The surface covered by this minibinder was made mostly of loops: an adjacent tyrosine and phenylalanine in one, and a run of proline, threonine, leucine and arginine in another, with a helix contributing a lysine. It belongs to a polymerase beta nucleotidyltransferase domain-containing protein from Aquificota.

Target sequence: MHNNPKCYLKMKKIKTLSYKDDKIGKLIEKIIDIFKESINIPFRVYIFGSFATGKATYFSDIDIALETKETLNEKDIIKLRKKLNDIPTLRKIDFIYLNKASTNIRETVKEEGVLIYEFGKQIDRI

Starting binder, 66 residues: PSVMEQAIRLTIQFLDVSIRFLEKVKKIVETMPATGKGEENFKILLEELIDYTIEYNKQLKEILAQ

In silico complex, binder last:
């Protein structure tokens, strides 16, 4: 199966669910902007957990998964985690780097994850 | 009314007062000047804390009123 490049494509899908009070949408945009500024190889971003399954409440954590074409070095991953932790929000952001995640976590994202952003050409599709 | 019913009623009244207070504080915080990154971050966090607290109080009030 060939992956065609799809940049900037799926951000709107999550944004349009409930956009009038859009603080969640703006937080997700900020997270994606951090990835875009930090990663120069093809990557994908998924939402999983309650926001992906439609069970989110007002207080729900945001579960974000990142997949990159080639595994980033640990320095870059640590920098990404730090940038995410520095976002001015009280909401918990659970960040999973899929390239190094356990099998259980990869299966969870495969089963319930929603692709919300994709940059560049990917070899495989989840 | 039972002691339990009286306690629930007073708790609902307290939650109402707290919600009204926090809504007024929210309006003040929304107009706060923020002239640096630290002040901007603090304002964002404070607004979010107020919003969370209002929502928590509203949900607790709904539970107690059942």
């Amino acid at each position: 199966m060939h992956n065609n490049p799809k940049c900037y494509l799926k951000m709107k899908k999550i944004k349009t669910l409930s956009y009038k009070d859009d603080k969640i949408g703006k937080l997700i945009e900020k997270i994606i902007d951090i990835f875009k500024e930090s990663i120069n190889i093809p990557f994908r971003v998924y939402i999983f957990g309650s926001f992906a399954t439609g069970k989110a409440t007002y207080f729900s954590d945001i579960d974000i998964a990142l997949e990159t074409k080639e595994t980033l070095n640990e320095k870059d991953i640590i920098k990404l985690r730090k940038k995410l932790n520095d976002i001015p929000t009280l909401r918990k952001i659970d960040f999973i780097y899929l390239n190094k995640a356990s099998t259980n976590i990869r299966e969870t994202v495969k089963e319930e994850g929603v692709l919300i952003y994709e940059f560049g050409k990917q070899i495989d599709r989840i | 009314p039972s002691v339990m019913e009286q306690a629930i009623r007073l708790t609902i009244q307290f939650l109402d007062v707290s919600i009204r207070f926090l809504e007024k504080v929210k309006k003040i915080v929304e107009t706060m000047p923020a002239t640096g990154k630290g002040e901007e971050n603090f304002k964002i966090l404070l607004e979010e804390l107020i919003d969370y607290t209002i929502e928590y109080n509203k949900q607790l009030k709904e539970i107690l009123a059942q």

The binder's second helix lay across target Y58, F59 and P88 through R91, and also reached target K23. Each mutation was made in the reference, meaning the best design so far, and compared with it. All structures and effects described here were predicted by computer and evaluated at the interface, not measured.

## Round 1: E48->L

Binder E48, in the second helix, rested against target T89 and L90, hydrogen bonding to T89 and the backbone of L90. Replacing it with leucine gave a predicted loss. The variant could not be placed reliably on the target, so its contacts are unknown. A leucine side chain can pack but cannot hydrogen bond, which probably mattered here.

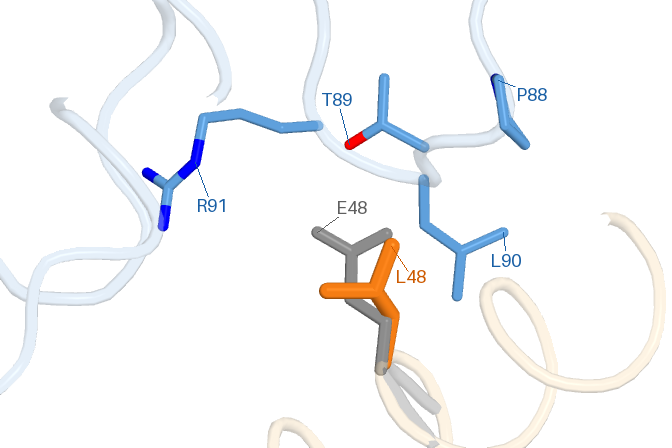
E48->L with the variant laid onto the earlier pose, showing the old side chain in gray, the new in orange, and target P88, T89, L90 and R91 in blue. Here and below, any dashes link polar atoms that lie close in one sampled model; some don't hold up in repeat predictions, and the text doesn't count them.

## Round 2: D51->A

Alanine took the place of binder D51, which formed a salt bridge with target K23. The design ranked lower, and its position on the target was uncertain. A methyl group offers lysine no opposite charge, so losing that pairing was the likely cause.

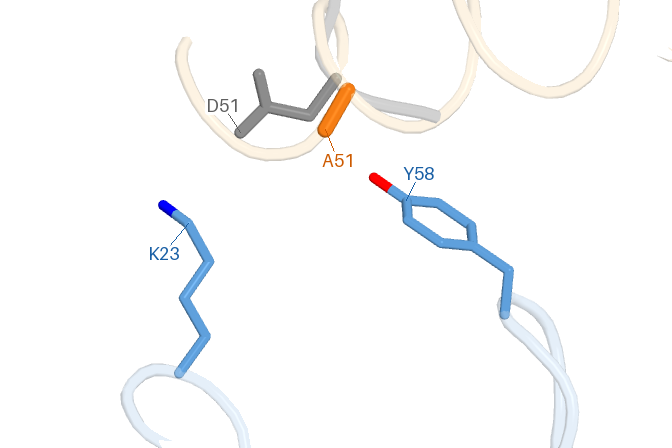
D51->A beside target K23 and Y58.

## Round 3: E48->Y

Binder E48, the hydrogen-bond partner of target T89 and L90, was next changed to tyrosine. This ranked lower, leaving the starting design as the reference. No dependable complex emerged. Tyrosine can hydrogen bond, but its hydroxyl sits beyond a bulky ring and may have been unable to meet the same partners.

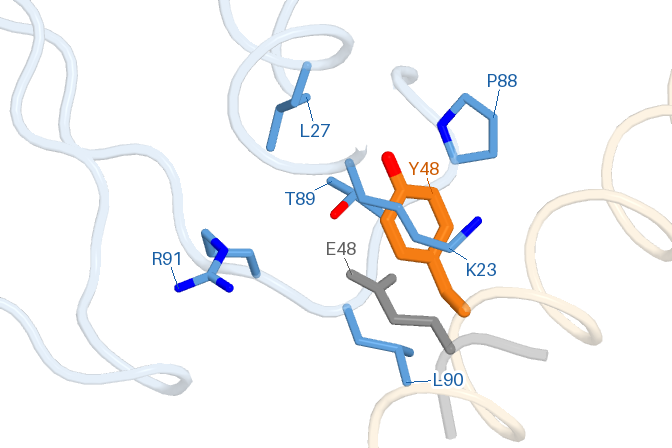
E48->Y with target K23, L27 and P88 through R91.

## Round 4: S18->V

In the first helix, binder S18 had no consistent contact with the target and was mutated to valine. The result was a predicted gain, and S18->V entered the reference. Valine made no lasting contact either, so the interface does not explain the gain. A nonpolar side chain may have improved packing within the binder.

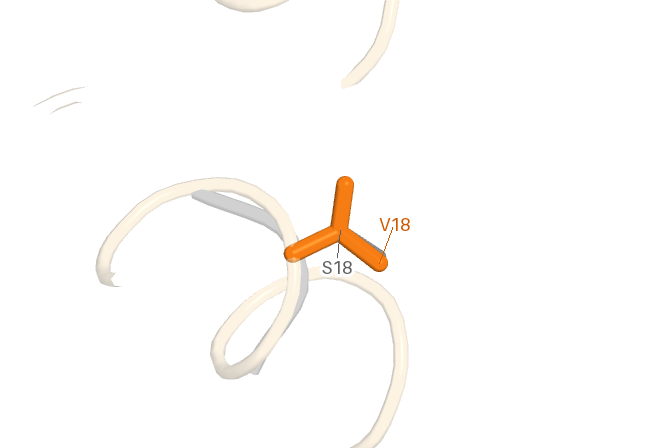
S18->V, with no target residue near enough to draw.

## Round 5: E55->K

Binder E55 lay against target Y58 and F59 from the second helix. Reversing its charge with lysine produced a large predicted loss, with no trustworthy bound arrangement. Lysine also has a carbon chain that could lie against aromatic rings, which suggests that such packing alone was insufficient.

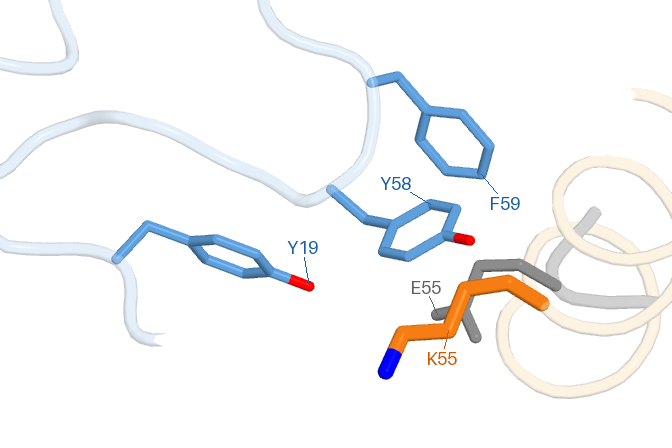
E55->K near target Y19, Y58 and F59.

## Round 6: N41->R

Arginine replaced binder N41, a second-helix residue touching target P88. The ranking was essentially unchanged, and the mutation was not kept. R41 preserved the P88 contact and reached target D86, adding a salt bridge and a hydrogen bond to its backbone. The cost of restraining a flexible side chain and stripping away its water may have offset these additions.

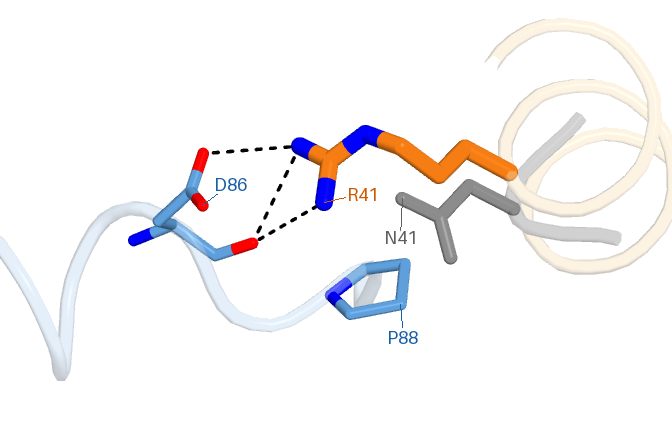
N41->R alongside target D86 and P88.

## Round 7: E55->D

Changing binder E55 to aspartate kept the charge beside target Y58 and F59 while shortening the side chain by one carbon. The variant ranked far lower and had no clear placement. Negative charge alone was apparently not enough; glutamate's reach, or its greater preference for helices, may also have counted.

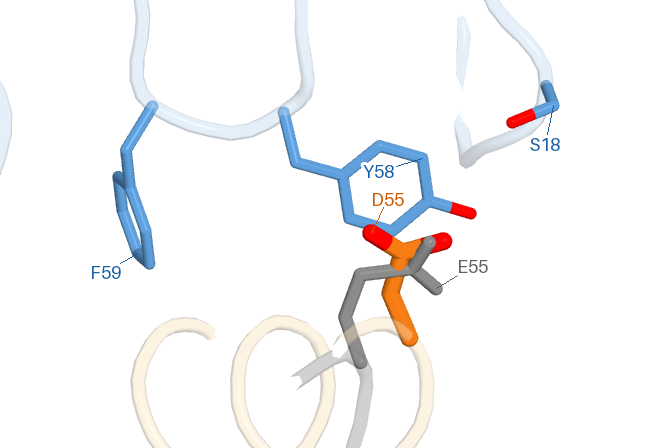
E55->D with target S18, Y58 and F59.

## Round 8: N57->I

Binder N57, in the second helix but without a regular partner on the target, became isoleucine. The design ranked about level with the reference, so N57 stayed. Isoleucine likewise found no partner, suggesting that the added hydrophobic surface had little to offer the interface.

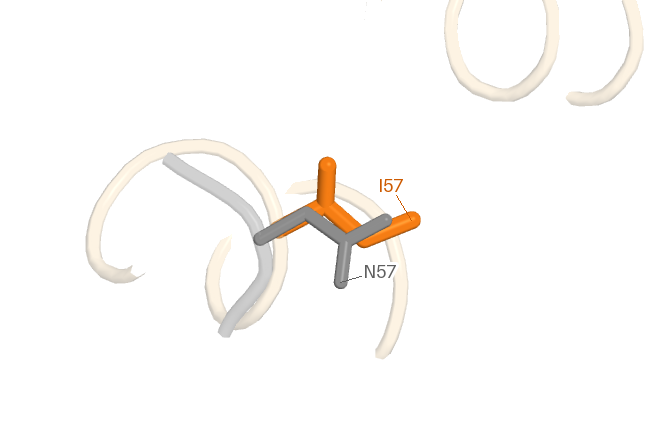
N57->I, with no target residue within drawing distance.

## Round 9: E55->P

Proline was substituted for binder E55, the neighbor of target Y58 and F59. A large predicted loss followed, and the complex could not be modelled with confidence. Proline lacks the backbone amide hydrogen that a helix uses, so it may have distorted the helix as well as removing glutamate's contacts.

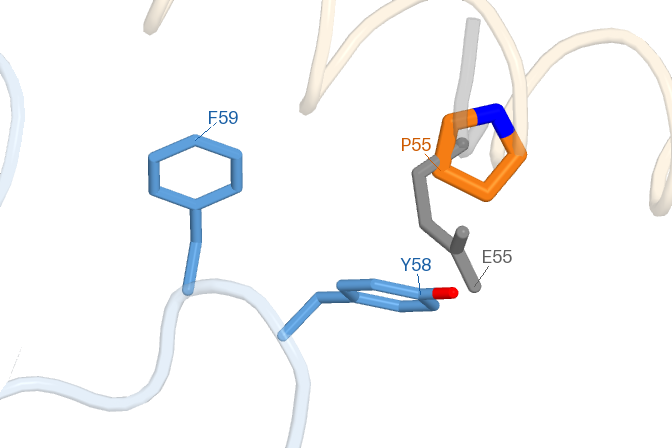
E55->P next to target Y58 and F59.

## Round 10: E55->G

Glycine removed the side chain with which binder E55 touched target Y58 and F59. This design ranked far below the reference, with its binding geometry unresolved. Glycine leaves nothing to extend toward the rings and tends to loosen helices, and either effect could have contributed.

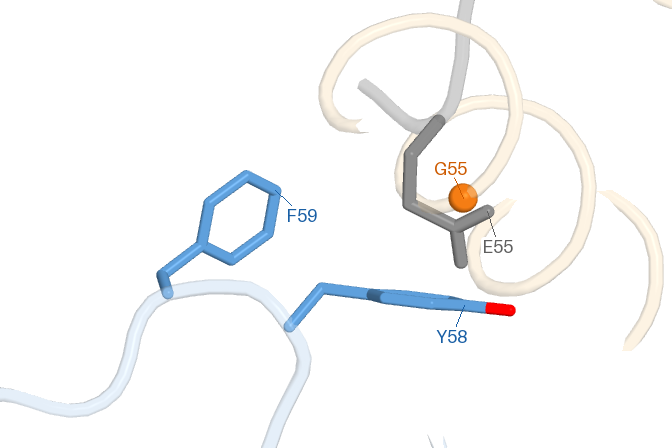
E55->G shown with target Y58 and F59.

## Round 11: E48->T

Threonine put a small polar group where binder E48 had packed and hydrogen bonded against target T89 and L90. The predicted loss was large, and no reliable placement was found. Threonine's hydroxyl probably fell short of the loop, and its branching close to the backbone is also less suited to a helix.

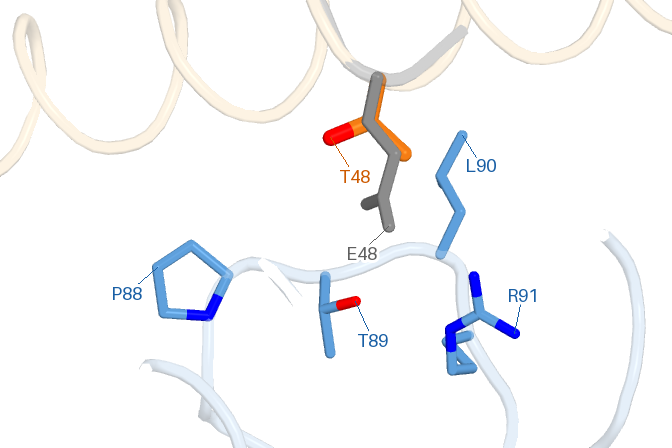
E48->T, overlaid on the earlier design's pose, with target P88, T89, L90 and R91.

## Round 12: Y52->T

Binder Y52, whose ring projected from the second helix against target Y58 and F59, was changed to threonine. The variant ranked lower. T52 retained only the F59 contact. Elsewhere, binder E48 gained a hydrogen bond to the backbone of target R91, the backbone of binder D51 bonded to target Y58, and binder Y56 met target F59. These adjustments apparently could not make up for the broad aromatic surface.

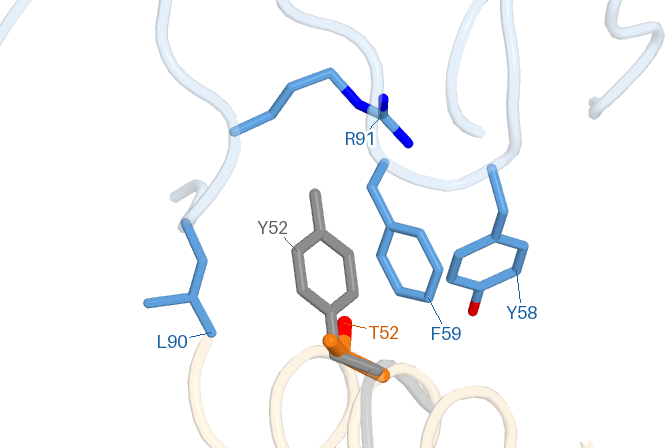
Y52->T among target Y58, F59, L90 and R91.

## Round 13: Y52->P

The same binder tyrosine, with its contacts to target Y58 and F59, was replaced by proline. The design ranked far lower, and its contacts could not be established. Both threonine and proline removed the ring, so the steeper fall here may reflect added disruption of the helix.

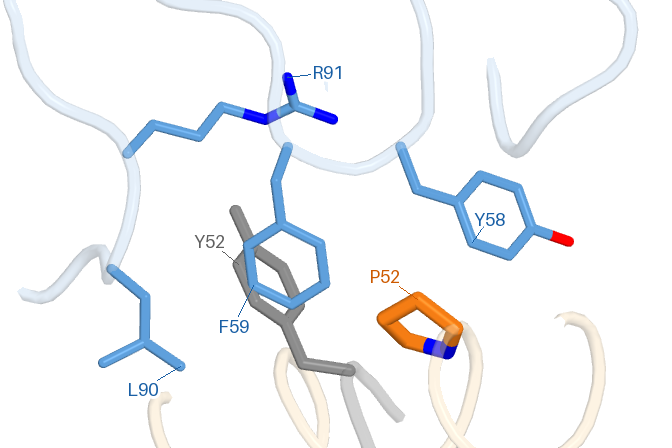
Y52->P with target Y58, F59, L90 and R91.

## Round 14: E48->M

Methionine, unbranched and similar in reach to glutamate, replaced binder E48 against target T89 and L90. It brought a large predicted loss and no convincing complex. Together with leucine, tyrosine and threonine, this suggests that the site favored a strong hydrogen-bond acceptor at just glutamate's length.

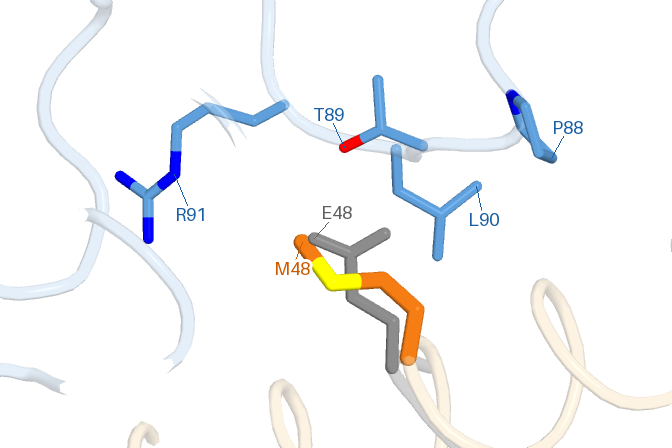
E48->M beside target P88, T89, L90 and R91.

## Round 15: A34->G

Binder A34, in the loop between the helices, had no persistent target contact and was trimmed to glycine. The design ranked far higher and became the reference, carrying both S18->V and A34->G.

G34 itself did not engage the target, but binder L10, Q13 and F14 in the first helix now met target F59. Binder E55 gave up its F59 contact, and binder K26 no longer sat close to the like-charged target K23. Glycine permits backbone angles that alanine disfavors, which may have let the helices settle with better packing and less repulsion.

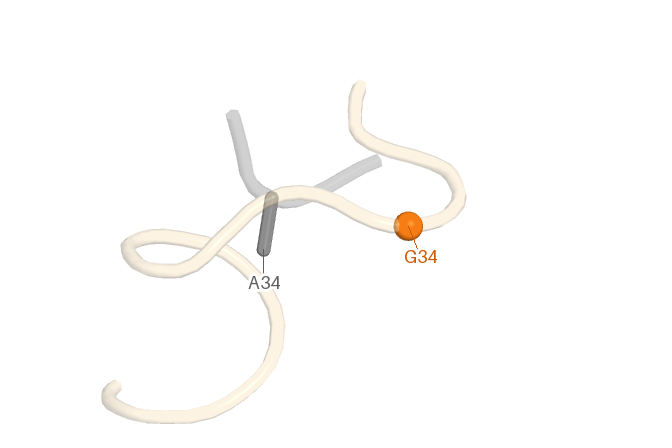
A34->G with the old binder laid onto the new pose and no target residue close enough to show.

## Round 16: N41->R

Binder N41 still touched target P88, and arginine was tried there again, now alongside G34. This time the predicted loss was large, and N41 was retained. With no credible bound structure, contacts cannot explain the difference from round 6. The altered loop may have left the binder less able to accommodate arginine.

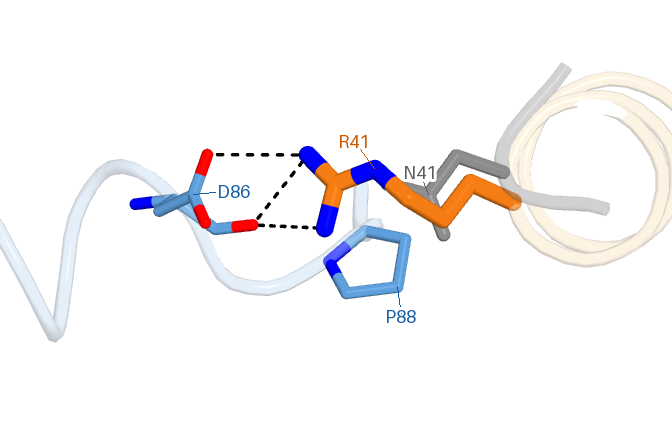
N41->R in the G34 design, with target D86 and P88.

## What the predictions favor

The best design carried S18->V and A34->G and ranked far higher than the start, with a confidently predicted interface.

Final sequence: PSVMEQAIRLTIQFLDVVIRFLEKVKKIVETMPGTGKGEENFKILLEELIDYTIEYNKQLKEILAQ

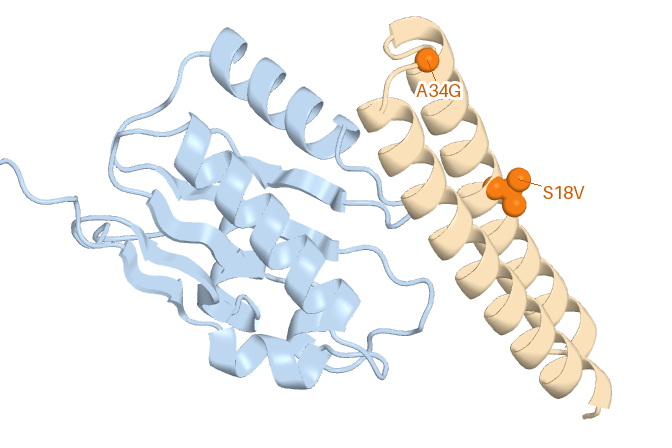
The whole final complex, with the target in pale blue, the binder in pale orange, and the changes S18->V and A34->G as orange spheres.

The predictions favor a binder that covers the target's nonpolar loop residues using both helices. In the final model, binder L10, Q13, F14, V17 and Y52 gathered around target F59. Target L90 was covered by binder V17, R20, F21, L45, E48, L49 and Y52, and target P88 by binder N41, I44 and L45. Most of these side chains were aliphatic or aromatic, though few were tested individually.

Polar groups complemented this packing. Binder R20 hydrogen bonded to the backbone of target L90, binder K24 did so with the backbones of target N85, I87 and T89, and binder K27 formed a salt bridge with target D86.

The clearest preferences lay along the binder's second helix. Position 48 favored glutamate, bonding to target T89 and the L90 backbone, and position 51 favored aspartate opposite target K23. Position 52 favored tyrosine, which covered target Y58 and F59 and hydrogen bonded to target R91. At position 55, glutamate beside target Y58 outranked every replacement, even aspartate.

The predictions argue against shortening or neutralizing these side chains, reversing the charge at position 55, or putting proline in this helix. They also favor keeping asparagine at binder position 41, where arginine was neutral in one reference and costly in the next. Both gains came from positions without direct target contacts, so the favored design preserves its interface residues and supports them with valine at position 18 and a flexible glycine at position 34.